Nanobody Binding to a Phosphoesterase: Questions and Answers

The target is a phosphoesterase, a member of a broad family of enzymes that cleave phosphoester bonds; the sequence shown may be only one domain of it. The binder is a nanobody, a single antibody domain that meets its target mainly through three loops, CDR1, CDR2 and CDR3. Every structure and every outcome below is computed, and no experiment has tested any of them. Residues are numbered sequentially along each chain as shown, not by an antibody numbering scheme.

Target sequence: MKIGLISDTHDNIRNIEIATEIFAERKVDLIIHAGDITTPEAVEAFSDSIRVIGVLGNNDVDIKGLTNAFQKIKGELRGDFCEIEQDGLLIAVYHGTEFKRRESIIQSGKYDVVVYGHTHKTENNIVGNKTMVINPGTANGWFFGYRATAAILDTITKECEFVDL

Starting nanobody sequence: QVQLVESGGGLVQAGGSLRLSCAASGFTYTIEGGAWYRQAPGKEREWVAAIMWSGGTTRYADSVKGRFTISRDNAKNTVYLQMNSLKPEDTAVYYCNVRFPISRRRTADYWGQGTQVTVSA

Predicted starting complex, target first:
């Protein structure tokens, strides 16, 4: 399966729409949002054609509005941390707000993949000869002085490709 | 034909203030946002602040939070940086960066030529 990874969209509706189109063209089956979304309108920009699972980041304060918006697109907001099992991979999703918690999740050796955000910098590394650590970067990009990016994870090949937005 | 004209730089004593302006012209697109970067001698260019045009949402580098304020005037297509409580460490060439949506999937960033800010002890 192909999983779209996106984070730190910070209300950039235009780039959310671009990412969703790229994910559809690339036949992505599931989108994971690693947090800092930050509005119901930004959630609704994903449309309901590809299932979206999200976690909360440190700037996601309208929890009720975000939860309702996820339901409207037939997705799910899963608090500040979640685990997803897909094709035999155990995937952790955490925004990364607390450095010590992020490192504990990564170093636990429990997960095949850890997806995080917060730093706005892309990452694709292997830790402990097992755990693939992925940061898709910021989908907003320019607003933080970075390039706008997302990522596509292939759960069969265990490869991660970054895409520019 | 897009032009960015920066102004407001100069020499100021520590604790002083300056206001930078960046006027954009030569385009018909709506500005998506404006930003300021700076580059001190021997260092890489660093992001300072950004503002989204539509909602006016702002972000700042930690080193300038509480001292600098980015703003814009939509009618004048101008981005401002109000710099208060200036420190010698703020000495740099300040660059304006303005982003335009060219098409549905494409943006273009334009840079000013830079304006020198020098903060003496």
């Amino acid at each position: 399966m192909k999983i779209g990874l996106i984070s730190d969209t910070h209300d950039n509706i235009r780039n959310i729409e671009i990412a969703t189109e790229i994910f559809a063209e690339r036949k992505v089956d599931l989108i994971i949002h690693a947090g800092d979304i930050t509005t119901p309108e930004a959630v609704e920009a994903f449309s309901d054609s590809i299932r979206v699972i999200g976690v909360l980041g440190n700037n996601d304060v309208d929890i009720k509005g975000l939860t309702n918006a996820f339901q409207k697109i037939k997705g799910e907001l899963r608090g500040d941390f979640c685990e997803i099992e897909q094709d035999g991979l155990l995937i952790a999703v955490y925004h990364g707000t607390e450095f010590k918690r992020r490192e504990s999740i990564i170093q636990s050796g429990k997960y095949d993949v850890v997806v995080y955000g917060h730093t706005h910098k892309t990452e694709n590394n292997i830790v402990g000869n097992k755990t693939m650590v992925i940061n898709p970067g910021t989908a907003n990009g320019w607003f933080f002085g970075y390039r706008a990016t997302a990522a596509i994870l292939d759960t069969i090949t265990k490869e991660c490709e970054f895409v520019d937005l | 034909q897009v032009q960015l004209v920066e102004s407001g730089g100069g020499l100021v004593q520590a604790g002083g203030s300056l206001r930078l302006s960046c006027a954009a012209s030569g385009f018909t697109y709506t500005i998506e946002g404006g930003a300021w970067y700076r580059q001190a001698p021997g260092k890489e260019r660093e992001w300072v602040a950004a503002i989204m045009w539509s909602g006016g949402t702002t972000r700042y580098a930690d080193s300038v939070k509480g001292r600098f304020t980015i703003s814009r005037d939509n009618a004048k297509n101008t981005v401002y940086l109000q710099m208060n409580s200036l420190k010698p460490e703020d000495t740099a060439v300040y660059y304006c960066n303005v982003r335009f949506p060219i098409s549905r999937r494409r943006t273009a960033d334009y840079w000013g030529q830079g304006t020198q800010v020098t903060v003496s002890a």

The site on the target has two characters. One part is a helix with charged and polar side chains, Arg14, Asn15, Glu21 and Glu25, along with the greasy Ile18 and Ile22. The other is an aromatic patch, Trp142, Phe143 and Phe144, with Gly145 beside it and Leu165 also at the site.

In the starting model, the binder's CDR3 covers the helix. Its Arg104 and Arg105 form salt bridges with the target's glutamates, and the backbones of Ser103, Arg104 and Arg106 hydrogen-bond to Arg14. The aromatic patch is met by the binder's Ala35 from CDR1, Trp47 from the framework, and Ala50, Met52, Thr57 and Arg59 from CDR2. CDR3 helps there too, through Asn97 and Arg99 at Trp142.

Each variant below is compared with the best design so far, which at first is the starting nanobody.

Q: Is it true that P101I would leave binding to the target unaffected?

A: No, binding is predicted to rise, and P101I is carried forward. Position 101 is in CDR3, near the target's Arg14, and both proline and isoleucine make only slight contact there. Around it, the backbone hydrogen bond from the binder's Arg106 to Arg14 disappears, and the binder's Arg99 comes close to Arg14, positive charge near positive charge. Neither change looks helpful, so the contacts do not explain the gain.

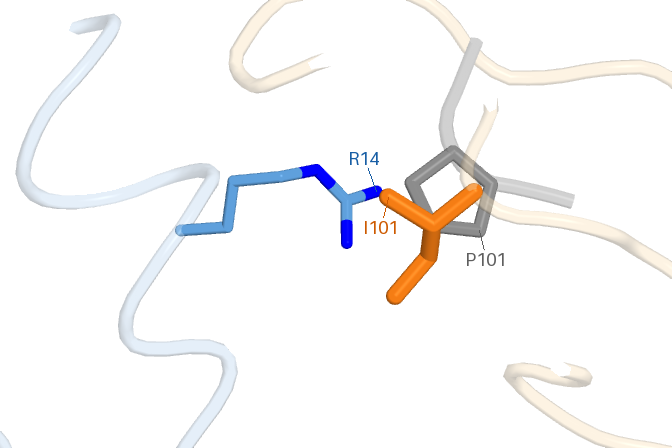
P101I beside the target's Arg14, with the old side chain in gray, the new one in orange and the target residue in blue. Here and below, any dashes link polar atoms that lie close in one sampled model; only those that persist from model to model count as bonds in the text.

Q: I hope you don't mind my asking, but does R105G reduce how well the binder holds onto the target?

A: Yes, the predicted hold is much reduced, and the mutation is dropped. Arg105, in CDR3, lies against the target's Ile18 and Glu21 and forms salt bridges with Glu21 and Glu25. Glycine has no side chain to do either job. The model does not place the variant reliably, so its new contacts cannot be read, but losing a positive charge that faces two glutamates is a likely reason.

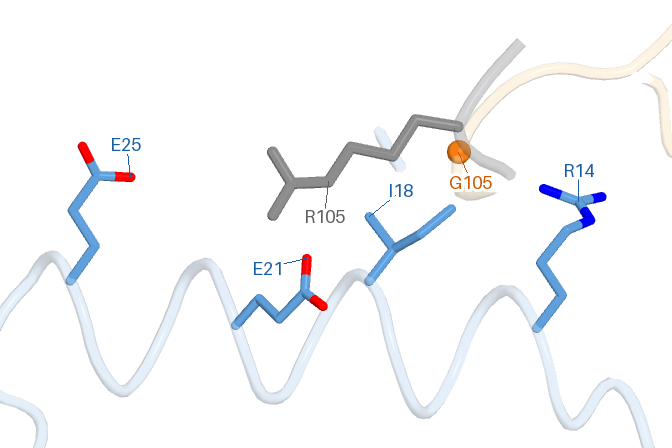
R105G, with the target's Arg14, Ile18, Glu21 and Glu25.

Q: Is binding lost with R104S?

A: Yes, binding is predicted to decline sharply, so the best design so far keeps its arginine. Arg104, next door in CDR3, forms salt bridges with the target's Glu17 and Glu21. Serine is short and uncharged, so it cannot replace them. Again the variant's pose is too uncertain to show what serine does instead; the missing charge is the probable cause.

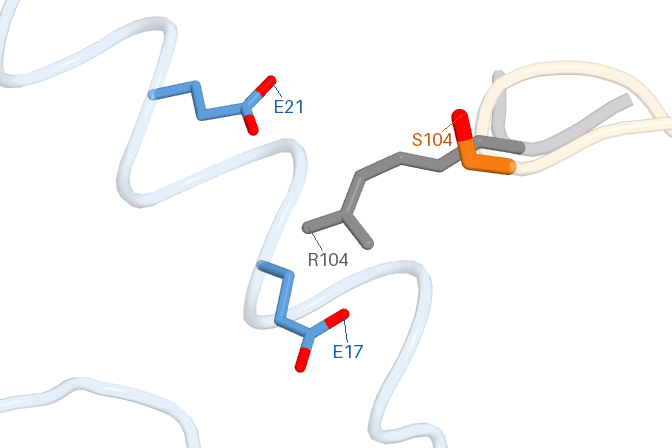
R104S, with the target's Glu17 and Glu21.

Q: Is R105I likely to make the binder stickier toward the target?

A: No, it is predicted to be less sticky, and the mutation is not kept. This variant returns to position 105 with a side chain that is large but greasy. Isoleucine still rests against the target's Ile18, yet the salt bridges to Glu21 and Glu25 are gone. The predicted loss is plain, though smaller than with glycine at the same position. That would fit a role for both the charge and the greasy contact.

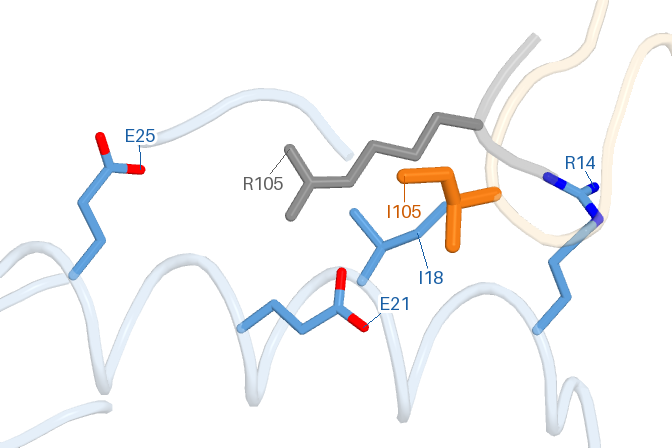
R105I, with the target's Arg14, Ile18, Glu21 and Glu25.

Q: Is the E32G variant a stronger binder?

A: No, it is predicted to be a much weaker binder, and Glu32 stays. Glu32, in CDR1, forms a salt bridge with the target's Arg14. Glycine removes the negative charge, which probably matters beside a positive arginine. The model offers no trustworthy placement for the variant, so the contacts after the change remain unknown.

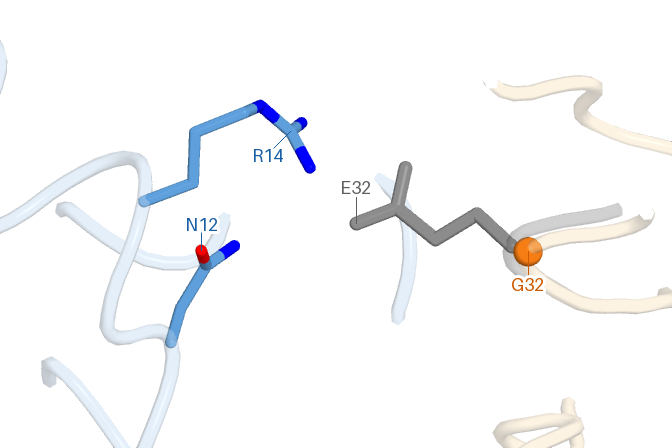
E32G, laid onto the earlier design's pose, with the target's Asn12 and Arg14.

Q: How does the T107Y variant stack up against the best design so far on binding?

A: Ahead of it, by prediction, and T107Y joins P101I in the design carried forward. Thr107, late in CDR3, has only a slight contact with the target's Arg14. Tyrosine lies against Arg14 and hydrogen-bonds to both Arg14 and Asn15. The backbone of the binder's Ser103 also regains its hydrogen bond to Arg14, and Arg99 no longer crowds that residue. There is a price: the salt bridges from Glu32 to Arg14 and from Arg104 to Glu17 are lost. The larger, polar ring of tyrosine seems to more than repay it.

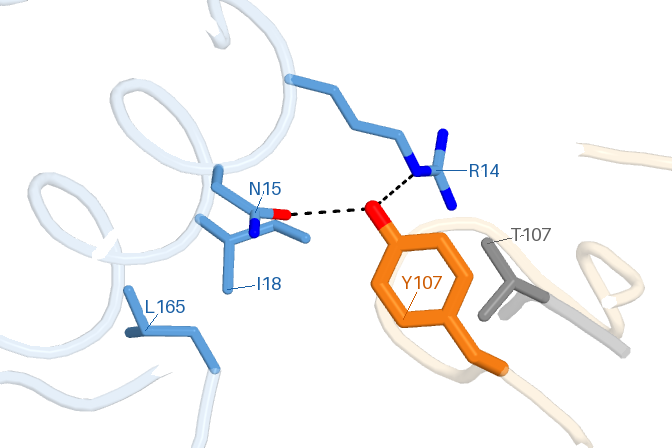
T107Y, with the target's Arg14, Asn15, Ile18 and Leu165.

Q: Is it true that D109S would leave binding to the target unaffected?

A: No, binding is predicted to drop a great deal, and Asp109 is retained. This residue sits near the end of CDR3, where it only grazes the target's Trp142, and serine does the same. The contacts therefore do not account for the size of the loss. Serine does remove a negative charge, but nothing in the interface shows why that should matter.

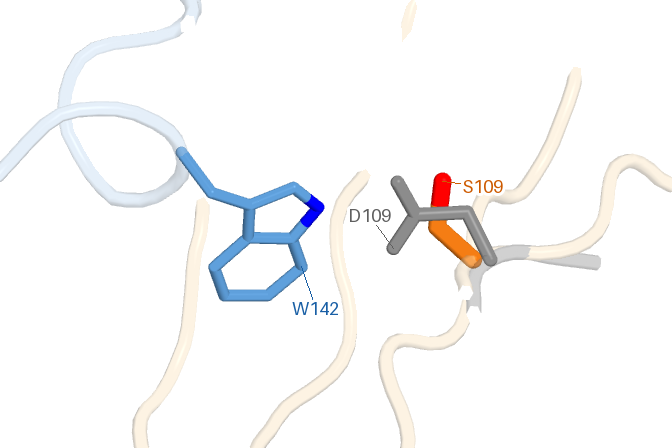
D109S, with the target's Trp142.

Q: I hope you don't mind my asking, but does S103V reduce how well the binder holds onto the target?

A: Yes, the hold is expected to be far weaker, and the best design so far is unchanged. Ser103, in CDR3, reaches the target's Arg14 through its backbone, not its side chain. Valine also has a backbone, so the hydrogen bond is not ruled out by chemistry, but the model cannot place the variant with confidence. Valine's greater bulk may disturb the loop.

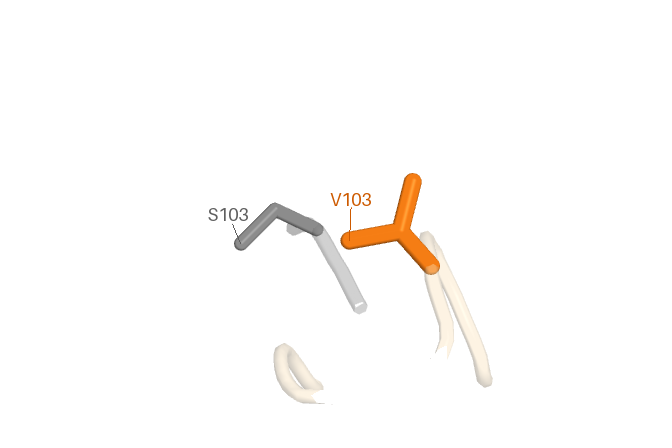
S103V, with no target residue close enough to be drawn.

Q: Is binding lost with A50S?

A: Yes, binding is predicted to decline, plainly but not drastically, and Ala50 stays. In CDR2, Ala50 sits against the target's Phe143. Serine keeps that contact and its side chain adds a hydrogen bond to Phe143's backbone. Elsewhere, however, the binder loses Ser103's backbone hydrogen bond to Arg14 and the salt bridges from Arg104 to Glu21 and from Arg105 to Glu25. One new hydrogen bond probably does not make up for those losses.

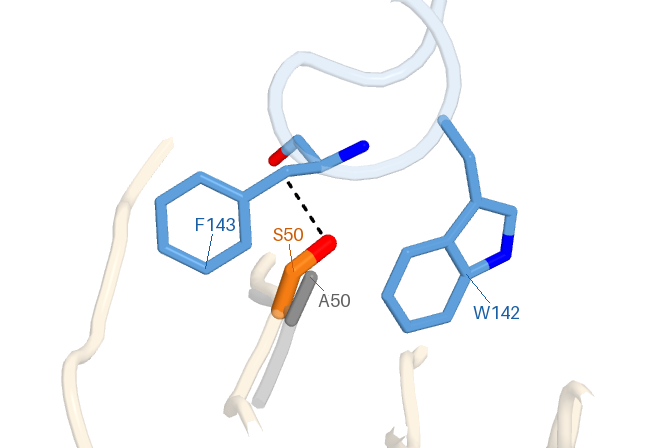
A50S, with the target's Trp142 and Phe143.

Q: Is I101Y likely to make the binder stickier toward the target?

A: No, it is likely to be much less sticky, and the isoleucine gained earlier remains. Ile101 now lies against the target's Arg14, and tyrosine does too. Glu32 regains its salt bridge to Arg14 and Arg104 comes to rest on Glu21, but the backbone hydrogen bonds from Ser103 and Arg104 to Arg14 are lost. The larger side chain may push the loop out of position.

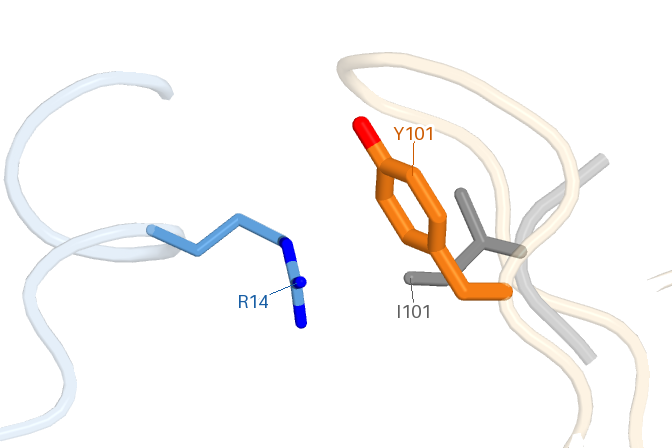
I101Y, with the target's Arg14.

Q: Is the G33F variant a stronger binder?

A: No, it is predicted to be a far weaker binder, and Gly33 is kept. Gly33, in CDR1, comes only marginally near the target's Trp142. An aromatic ring might seem a natural partner for tryptophan, but the model finds no reliable position for this variant. Phenylalanine is probably too bulky for a place that glycine fills.

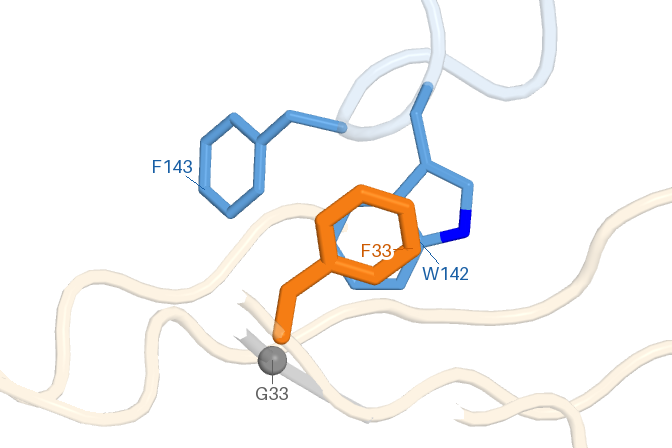
G33F, laid onto the earlier design's pose, with the target's Trp142 and Phe143.

Q: How does the S103E variant stack up against the best design so far on binding?

A: Far behind it, by prediction, so Ser103 survives a second challenge. Here the backbone hydrogen bond to the target's Arg14 is still present, which means its loss cannot be the explanation. Glutamate and valine differ in charge, but both are larger than serine, so size may be the shared problem.

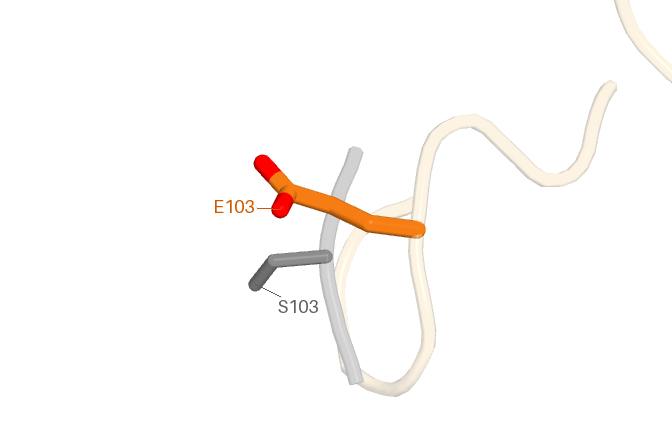
S103E, with no target residue close enough to be drawn.

Q: Is it true that E32D would leave binding to the target unaffected?

A: No, binding is predicted to rise, and E32D is carried forward with P101I and T107Y. In the best design so far, Glu32 has no steady contact with the target, and neither does the shorter aspartate. The contacts do not explain the gain. What the change does preserve is the negative charge, which glycine had removed at this CDR1 position.

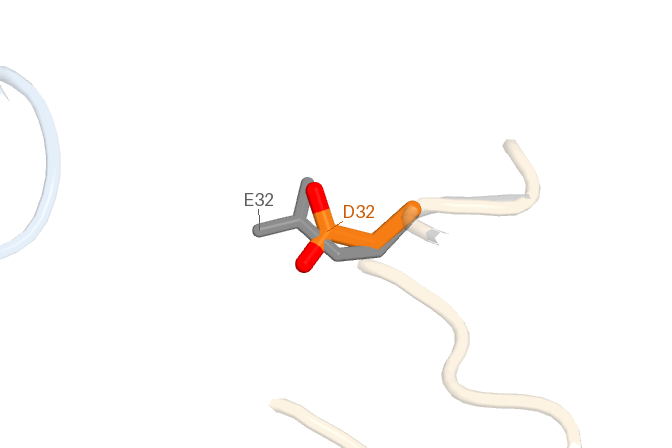
E32D, with no target residue close enough to be drawn.

Q: I hope you don't mind my asking, but does T57F reduce how well the binder holds onto the target?

A: Yes, the hold is predicted to be reduced, by a clear but not extreme margin, and Thr57 stays. In CDR2, Thr57 rests against the target's Phe143. Phenylalanine, despite being aromatic itself, has only a glancing contact there. The larger ring probably does not fit the space threonine uses.

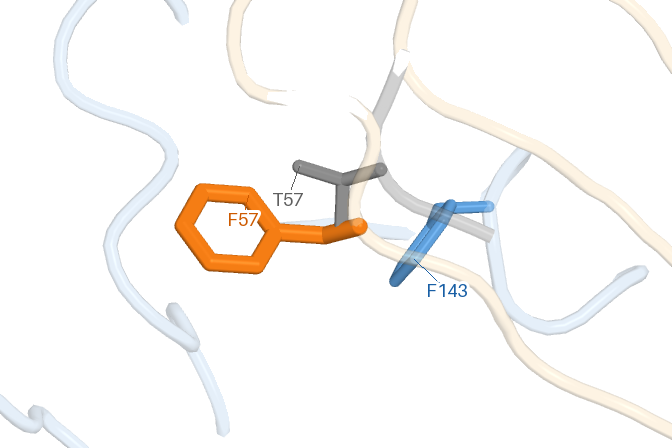
T57F, with the target's Phe143.

Q: Is binding lost with A35V?

A: Yes, binding is expected to decline severely, and Ala35 is kept. Both alanine and valine, at this CDR1 position, sit against the target's Trp142. The neighbors change instead: Trp47 loses Gly145 and Thr57 loses Phe143, while Trp47's side chain gains a hydrogen bond to Phe143's backbone and Arg59 gains one to His10. Valine's extra bulk may be what unsettles the patch.

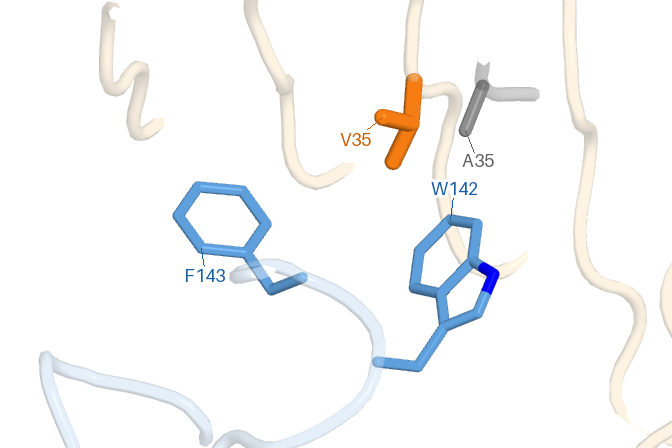
A35V, with the target's Trp142 and Phe143.

Q: Is R104L likely to make the binder stickier toward the target?

A: No, it is predicted to be far less sticky, and Arg104 stays. In this design Arg104 holds the target's Arg14 through its backbone, and leucine does the same. What leucine lacks is the positive charge. Even without a steady salt bridge, that charge may help beside a helix rich in glutamates, which would also fit the earlier result with serine.

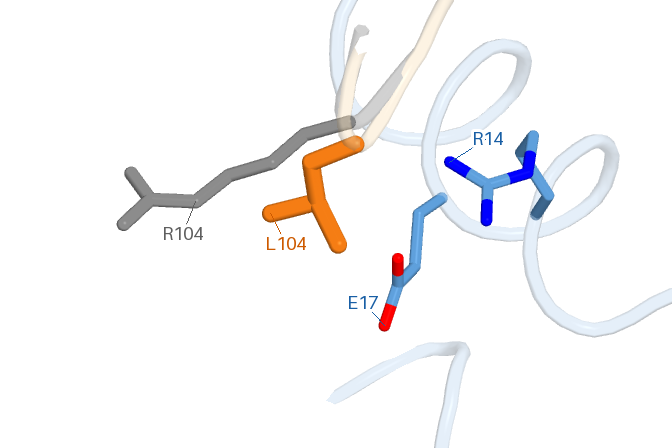
R104L, the old binder laid onto the new pose, with the target's Arg14 and Glu17.

Q: Is the R99W variant a stronger binder?

A: No, it is predicted to be a much weaker binder, and Arg99 remains. Arg99, in CDR3, lies against the target's Trp142. With tryptophan the whole binder settles in a different pose, and residue 99 meets the target's Lys64 instead. So much moves that the loss cannot be traced to a single contact.

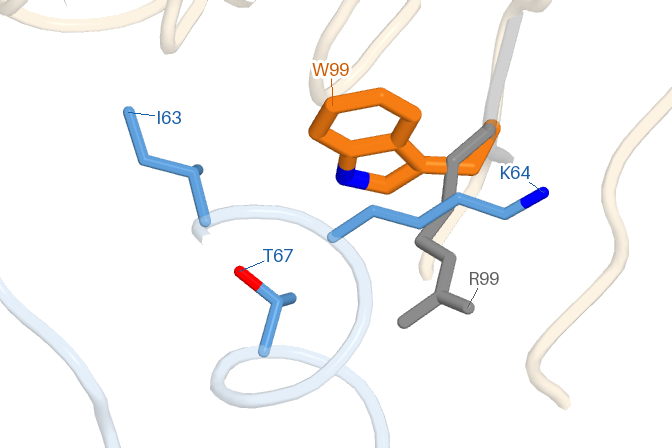
R99W, the old binder laid onto the new pose, with the target's Ile63, Lys64 and Thr67.

The best design overall therefore carries P101I, T107Y and E32D. It is predicted to bind far better than the starting nanobody, though the model is only moderately confident of its interface.

Final nanobody sequence: QVQLVESGGGLVQAGGSLRLSCAASGFTYTIDGGAWYRQAPGKEREWVAAIMWSGGTTRYADSVKGRFTISRDNAKNTVYLQMNSLKPEDTAVYYCNVRFIISRRRYADYWGQGTQVTVSA

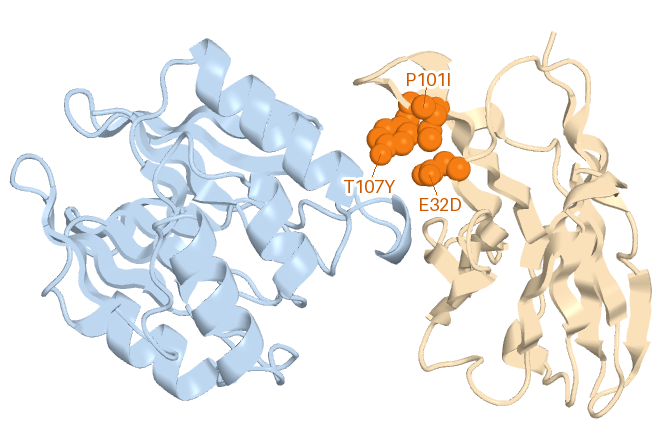
The whole final complex, with the target in pale blue, the binder in pale orange and the side chains that differ from the start as orange spheres.

What does this target want from a binder? Along the helix, the predictions favor positive charge facing the glutamates: arginine at binder positions 104 and 105, where every uncharged replacement tried does worse. They favor tyrosine at 107, which reaches Arg14 and Asn15, and isoleucine at 101 over either proline or tyrosine. Position 103 appears to need a small side chain such as serine, while its backbone meets Arg14. At 32 a negative charge seems worth keeping, with aspartate preferred to glutamate for reasons the contacts do not reveal.

Against the aromatic patch, the predictions favor compact residues: alanine at 35 and 50, threonine at 57 and glycine at 33. Added bulk fares badly at 33, 35 and 57, and added polarity does at 50. Arg99 and Asp109 are also best left alone, the latter without a clear reason. Trp47, Met52, Arg59 and Asn97 contact the patch in the final model, but no variant tests them. The main things to avoid are removing charge that faces the glutamates, and assuming that a bigger or more aromatic side chain will grip an aromatic surface better.